Side-chain changes in a minibinder directed at CbiG

A binder for this site had to cover exposed hydrophobic side chains while also accommodating the charged groups and backbone polar atoms around them. The site lay on the cobalamin biosynthesis protein CbiG from Cuspidothrix issatschenkoi, and the sequence used may represent one domain. All structures and outcomes described here were predicted by computation, and none was checked at the bench.

Target sequence: MVDKENLWVGVGCQRGISQELIHTAIKQVFEEYQLIYTHIAGIATIDKKASEIALLEFCQLEKFIFKTFSPELLNNVFVPNPNHNITKFMGTSSIAEASAILAAREPTSKEIKLSKLLVPKQILRLPETAVSVTIAVAKSVEKS

Starting design: SELEELQEEAKELDIIRKALEQATYGVFKKLRKTKIGSKKYKKLDKEFRALVKIYRYYSKRYKEVQKKIKEILN

The 74-residue binder presented two helices to the target. Its nonpolar side chains met a patch formed by target Ile53, Leu56, Cys59 and Phe66, while polar contacts reached target Arg15, Gly16, Ser51, Glu57 and Gln60. Each design was made from, and compared with, the running best, initially the starting design. All mutations were in the binder.

Design 1. Leu31→Ile + Tyr57→Phe altered a first-helix leucine that grazed target Gln60 and a second-helix tyrosine with no steady target contact. The design was predicted to bind better and became the running best. Ile31 packed against Gln60, while Phe57 made no lasting contact. Binder Arg32 lost its hydrogen bond to Gln60, and binder Lys18 no longer sat close to the like charge of target Arg15. The branched isoleucine may have fitted better, but neither mutation was tested alone.

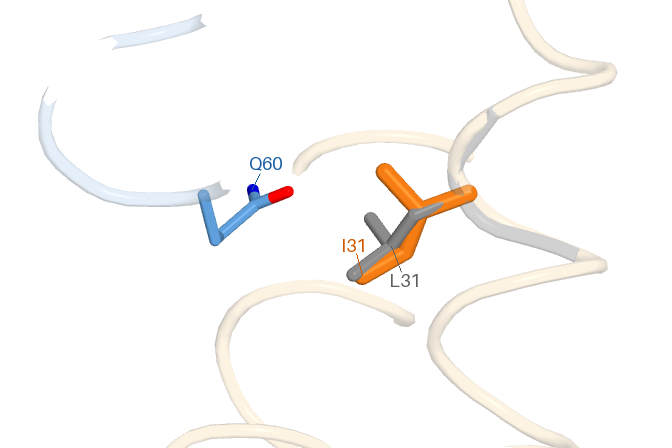
Leu31→Ile beside target Gln60, with the old side chain in gray, the new one in orange and target residues in blue. Throughout, dashed lines are the polar contacts of just the one model drawn; a bond that most other predictions lack is treated as absent in the text.

Design 2. In Phe28→Leu + Val52→Gly, the first-helix phenylalanine had rested on target Leu56, Cys59 and Phe66, and the second-helix valine on target Ile53. Predicted binding was far worse, and the pair was discarded. No reliable bound arrangement emerged. Both mutations removed hydrophobic bulk, and glycine can also destabilize a helix, so either could have been responsible.

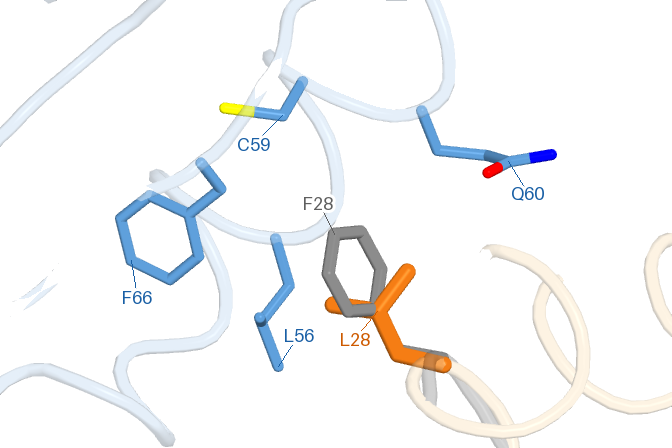
Phe28→Leu overlaid on the earlier design's pose, with target Leu56, Cys59, Gln60 and Phe66.

Design 3. Tyr25→Asp + Ile36→Val changed a first-helix ring lying against target Ala50, Ser51 and Leu56, and a loop residue touching target Lys63. This design was predicted to bind far more weakly and was dropped. The model could not place it with confidence. A short, charged aspartate would cover that largely nonpolar surface poorly, although the loop mutation may also have contributed.

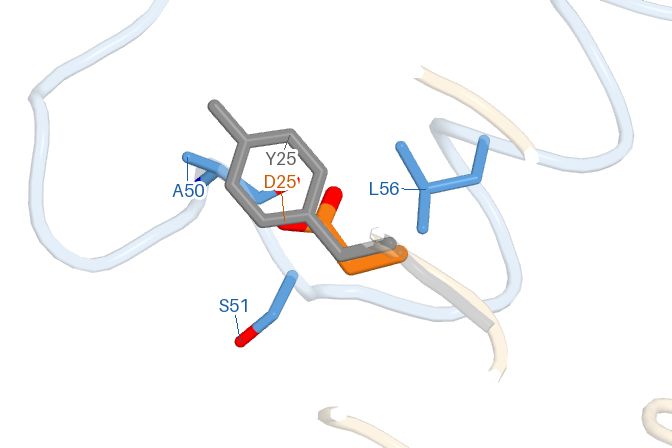
Tyr25→Asp overlaid on the earlier design's pose, with target Ala50, Ser51 and Leu56.

Design 4. Arg17→Met replaced a first-helix arginine whose positive charge lay near that of target Arg15. The design was predicted to bind more tightly and became the running best. Met17 packed against Arg15, and binder Asp14 gained a salt bridge to the same residue. Relief of charge repulsion was the likeliest explanation, since a neutral side chain can lie alongside arginine without that penalty.

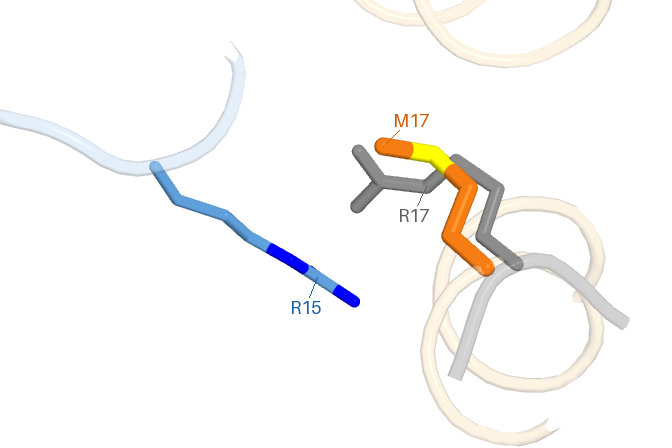
Arg17→Met beside target Arg15.

Design 5. Phe48→Tyr added a hydroxyl to a second-helix ring that packed on target Leu56, Glu57 and Gln60. It was predicted to bind far worse, and phenylalanine was retained. No dependable pose was found. The position may have had no room for the hydroxyl, or may have buried it without a hydrogen-bonding partner.

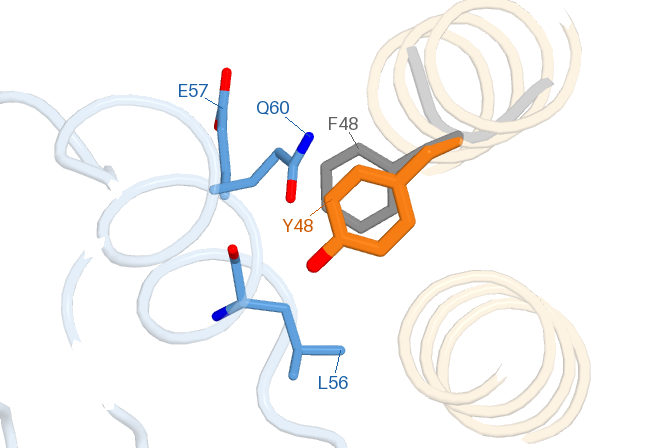
Phe48→Tyr overlaid on the earlier design's pose, with target Leu56, Glu57 and Gln60.

Design 6. Thr24→Ser + Arg32→Ala shortened two first-helix residues. The threonine had packed on target Ile53, and the arginine had hydrogen-bonded to the backbone of target Cys59 and Phe64. Weaker binding was predicted, so the running best stood. Ser24 only brushed target Ile53 and Leu56, and Ala32 made no steady contact. Lost methyl packing and lost backbone bonds were both plausible costs.

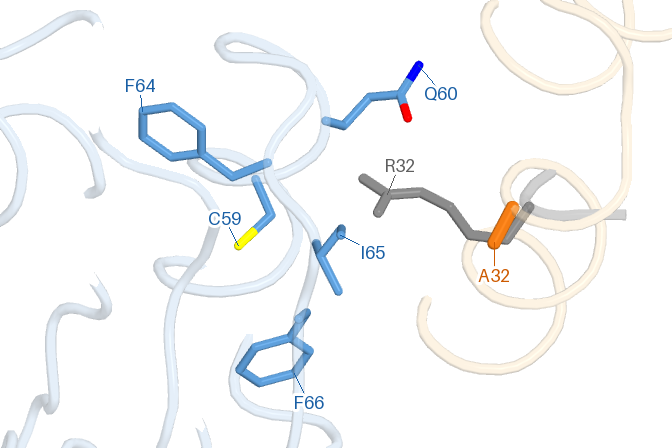
Arg32→Ala with target Cys59, Gln60, Phe64, Ile65 and Phe66.

Design 7. Lys18→Tyr + Ser59→Asn involved two marginal contacts, with target Arg15 from the first helix and target Gly16 from the second, respectively. The design was predicted to bind better, and both mutations were carried forward. Tyr18 still only skimmed Arg15, but Asn59 hydrogen-bonded to the Gly16 backbone, and binder Arg56 gained a salt bridge to target Glu20. The amide plausibly reached a partner too distant for serine, though its contribution was not separated from that of removing the lysine.

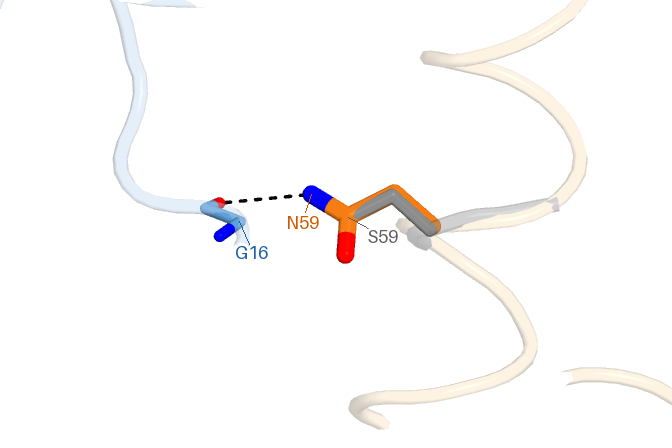
Ser59→Asn beside target Gly16.

Design 8. Phe28→Gln + Arg56→Phe replaced the ring on target Leu56, Cys59 and Phe66, and the second-helix arginine paired with target Glu20 and Glu57. The outcome was far weaker predicted binding, and neither mutation was kept. The binder shifted: Gln28 bonded to the backbone of target Ala41 and Lys63, Phe56 packed on target Phe66, and binder Arg32 lost its bond to the Cys59 backbone. Putting a polar group at a nonpolar contact and a ring beside acids probably undermined the original arrangement.

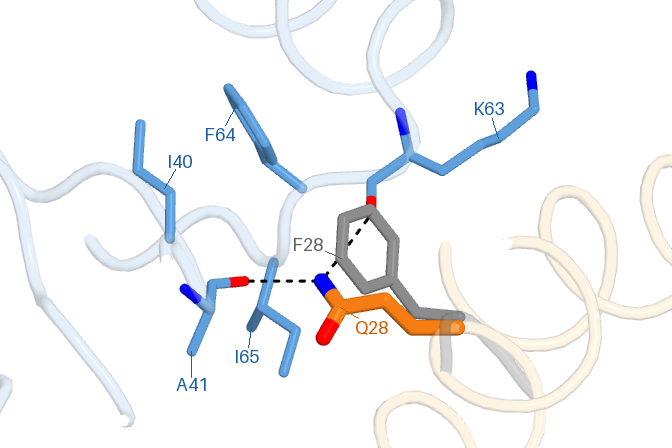
Phe28→Gln with target Ile40, Ala41, Lys63, Phe64 and Ile65, the old binder overlaid on the new pose.

Design 9. Glu21→Lys + Tyr25→Trp acted on the first helix. The glutamate had formed a salt bridge with target Arg15 and packed on Ile53, and the tyrosine had covered target Ala50, Ser51 and Leu56. The design was predicted to bind far worse and was set aside. Lys21 still touched Ile53 but brought a positive charge near Arg15, while Trp25 kept the tyrosine's contacts and added target Phe66. Binder Arg32 regained its bond to target Gln60, but binder Met17, Gln22 and Arg56 lost contacts with target Arg15, Ser51 and Glu20, respectively. Charge reversal was a likely cause, though the larger ring could not be cleared.

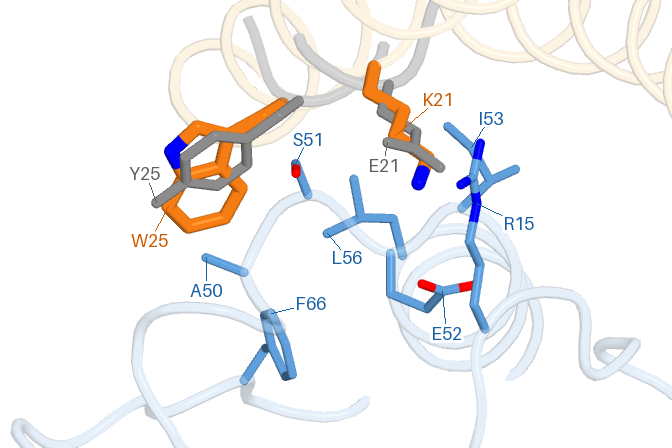
Glu21→Lys + Tyr25→Trp with target Arg15, Ala50, Ser51, Glu52, Ile53, Leu56 and Phe66.

Design 10. Tyr55→Leu + Asn59→Gln changed second-helix residues that packed on target Ile53 and bonded to the target Gly16 backbone, respectively. Binding was predicted to be much weaker, leaving the running best in place. Leu55 still met Ile53, but the longer Gln59 lost the hydrogen bond. Packing by binder Met17 and Glu21 also disappeared, as did the bridge from binder Arg56 to target Glu20. Both ring size and amide reach may have mattered.

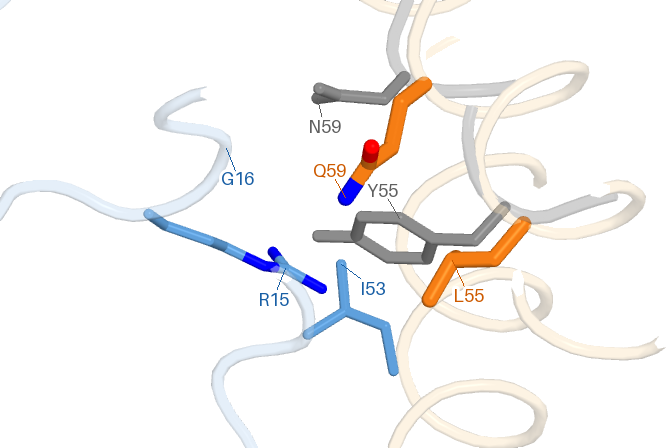
Tyr55→Leu + Asn59→Gln with target Arg15, Gly16 and Ile53.

Design 11. Phe28→Trp + Val52→Met enlarged the ring on target Leu56, Cys59 and Phe66 and the valine on target Ile53 and Glu57. The pair was predicted to bind worse and was not adopted. Trp28 packed on Leu56 and Phe66 and bonded to the Leu56 backbone, but no longer packed on Cys59; Met52 kept the valine's partners. Binder Ile31 and Asp45 lost target Gln60, and binder Arg56 lost target Glu20, suggesting that the extra bulk displaced neighboring contacts.

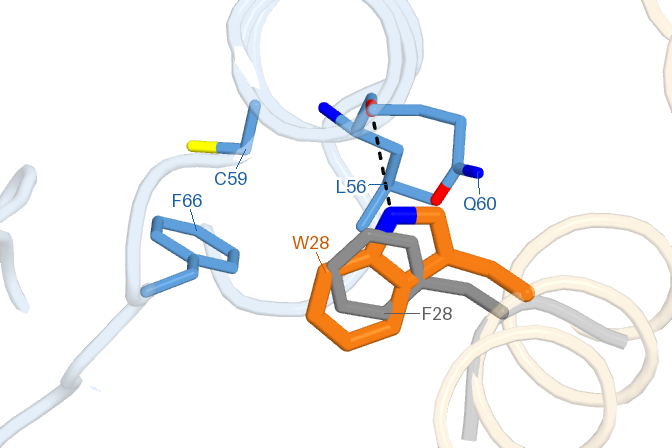
Phe28→Trp with target Leu56, Cys59, Gln60 and Phe66.

Design 12. Asp14→Asn + Phe48→Leu removed a first-helix acid paired with target Arg15 and the ring on target Leu56, Glu57 and Gln60. Predicted binding was about the same, and the running best was retained. Asn14 hydrogen-bonded to Arg15, Leu48 only grazed Gln60, and binder Thr24 gained packing on Leu56. Together with design 5, this suggested that position 48 tolerated a smaller nonpolar residue more readily than an added hydroxyl.

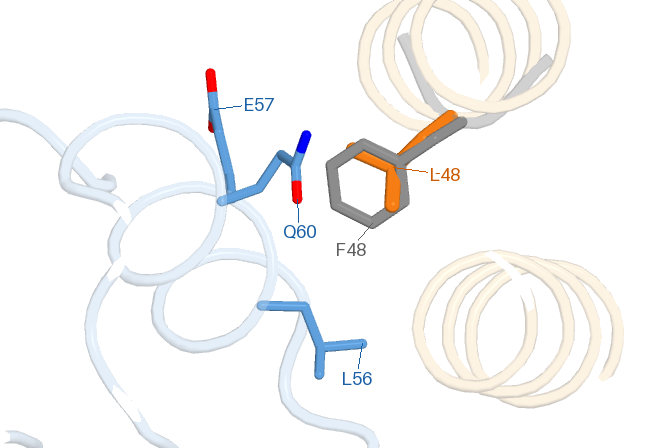
Phe48→Leu with target Leu56, Glu57 and Gln60.

Design 13. Tyr18→Asp replaced the ring that skimmed target Arg15. The design was predicted to bind about equally well and was not carried forward. Asp18 likewise made only slight contact, with no salt bridge despite its complementary charge. The tyrosine ring was therefore unlikely to explain the gain in design 7.

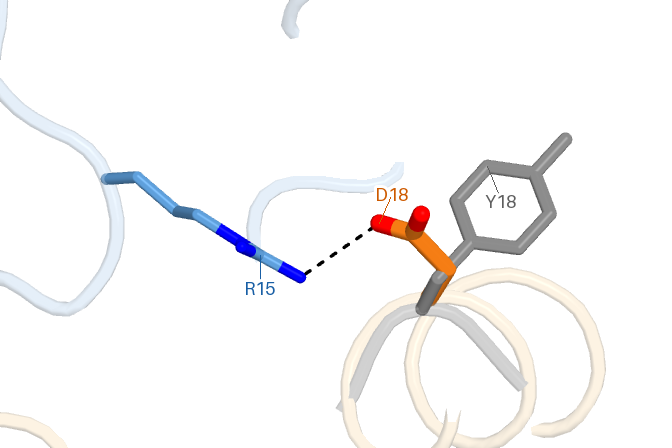
Tyr18→Asp beside target Arg15.

Design 14. Val52→Met + Tyr55→Gln altered two second-helix residues that packed on target Ile53, the valine also touching Glu57. The design was predicted to bind far worse and was discarded. Its placement on the target was uncertain. Because Met52 had been compatible with a defined pose in design 11, suspicion fell on the polar glutamine, a poor cover for isoleucine, or on the combination.

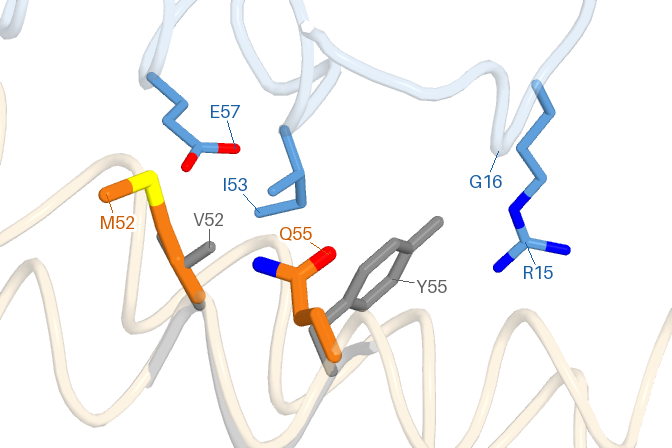
Val52→Met + Tyr55→Gln overlaid on the earlier design's pose, with target Arg15, Gly16, Ile53 and Glu57.

Design 15. Arg32→Ile + Tyr55→Val exchanged the arginine bonded to the backbone of target Cys59 and Phe64, and the ring on target Ile53. Far weaker binding was predicted, and the running best stood. Ile32, unable to donate side-chain hydrogen bonds, made no steady contact. Val55 still touched Ile53, but binder Arg56 lost target Glu20. As in design 10, merely touching Ile53 may not have substituted for a broad ring, although the loss of arginine confounded that inference.

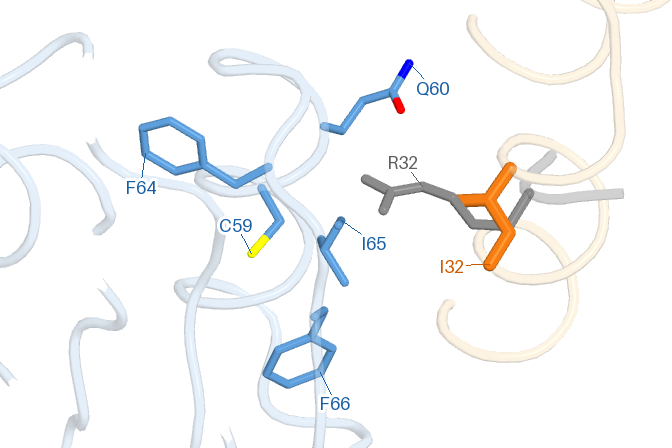
Arg32→Ile with target Cys59, Gln60, Phe64, Ile65 and Phe66.

Design 16. Glu21→Met + Phe28→Ile removed the glutamate contacting target Arg15 and Ile53, and the ring on target Leu56, Cys59 and Phe66. This pair was predicted to bind much worse and was dropped. No trustworthy complex was obtained. Methionine could not form the salt bridge, and isoleucine lacked the flat face of phenylalanine; either deficit might have sufficed.

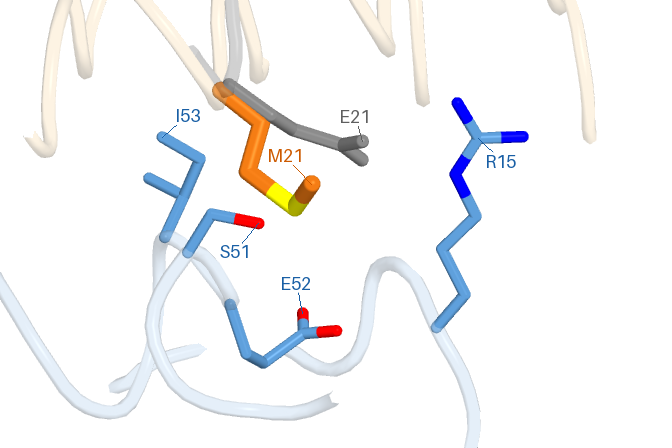
Glu21→Met overlaid on the earlier design's pose, with target Arg15, Ser51, Glu52 and Ile53.

Design 17. Asp14→Glu lengthened the acid paired with target Arg15. Predicted binding was essentially unchanged, and aspartate was kept. Glu14 made only glancing contact, and binder Met17 no longer packed on Arg15. Both interactions thus appeared dispensable, supporting charge removal as the explanation for design 4.

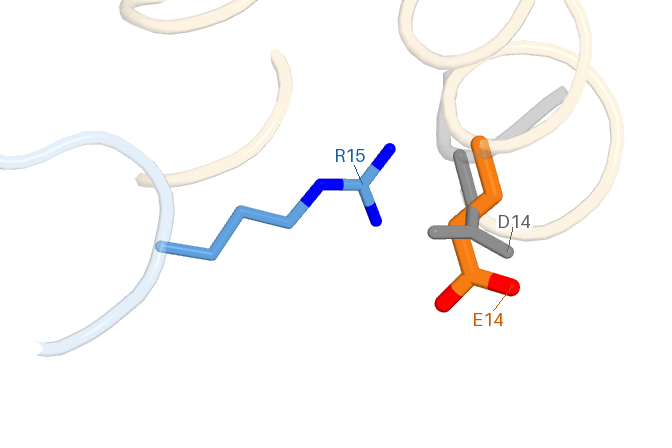
Asp14→Glu beside target Arg15.

Design 18. Asp14→Ser + Tyr18→Leu changed the same acid and the ring that skimmed target Arg15. The design was predicted to bind about as tightly as the running best, which it did not replace. Ser14 hydrogen-bonded to Arg15 through both backbone and side chain, Leu18 remained marginal, and binder Met17 again lost its packing. This edge of the interface seemed to accept varied chemistry.

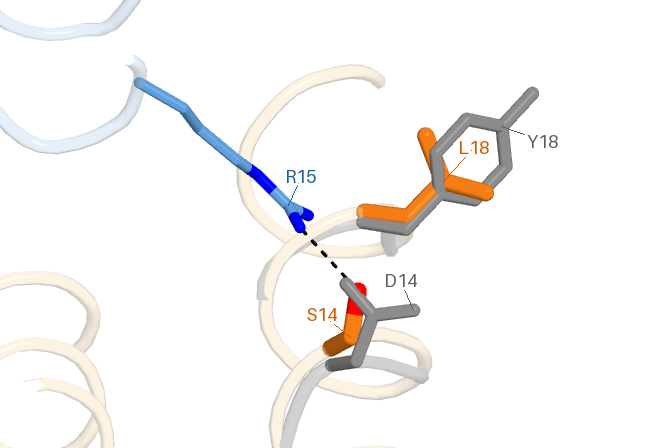
Asp14→Ser + Tyr18→Leu beside target Arg15.

Design 19. Lys63→Pro replaced a second-helix lysine that hydrogen-bonded to the backbone of target Gly16. No appreciable change in binding was predicted, and lysine was retained. Pro63 had no steady target contact. The bond probably contributed little, and the contacts did not explain why a helix-disrupting residue was tolerated.

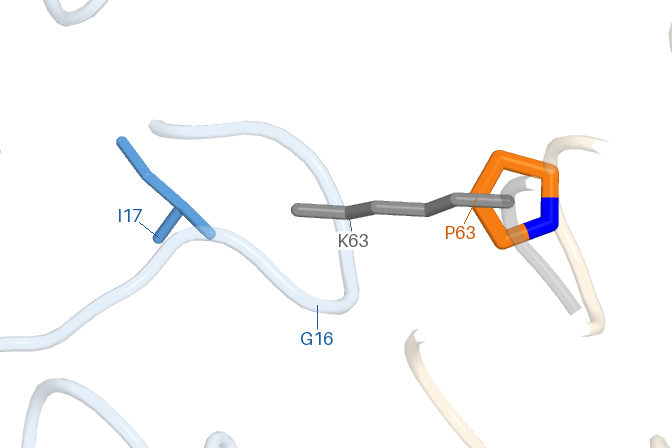
Lys63→Pro with target Gly16 and Ile17.

The overall best was design 7, which carried Arg17→Met + Lys18→Tyr + Leu31→Ile + Tyr57→Phe + Ser59→Asn. It had a confidently modelled interface and was predicted to bind far better than the starting design.

Final design: SELEELQEEAKELDIIMYALEQATYGVFKKIRKTKIGSKKYKKLDKEFRALVKIYRFYNKRYKEVQKKIKEILN

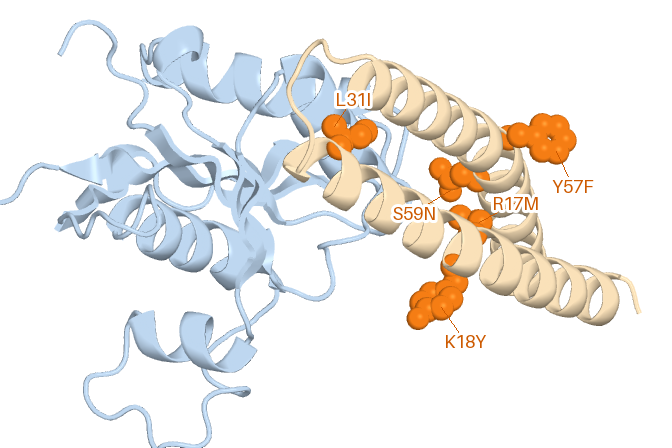
The final complex, with the target in pale blue, the binder in pale orange and side chains that differ from the start as orange spheres.

The predictions favored a closely fitted nonpolar center: binder Phe28 on target Leu56, Cys59 and Phe66, Tyr25 on target Ala50, Ser51 and Leu56, and Thr24, Val52 and Tyr55 around target Ile53. Binder Ile31 packed on target Gln60, and position 48 accepted phenylalanine or, in one paired design, leucine. Around this center, they favored binder Glu21 opposite target Arg15, Arg56 opposite target Glu20 and Glu57, and the hydrogen-bond donors Arg32 and Asn59 facing exposed target backbone. Most of these preferences rested on paired mutations and so remained inferences.

Single mutations argued most directly for a neutral residue in place of arginine at binder position 17 and against tyrosine at 48, while positions 14, 18 and 63 were permissive. More broadly, the predictions favored keeping positive charge away from target Arg15, preserving the backbone bonds from positions 32 and 59, and avoiding polar or differently sized replacements for the rings at 25, 28 and 55.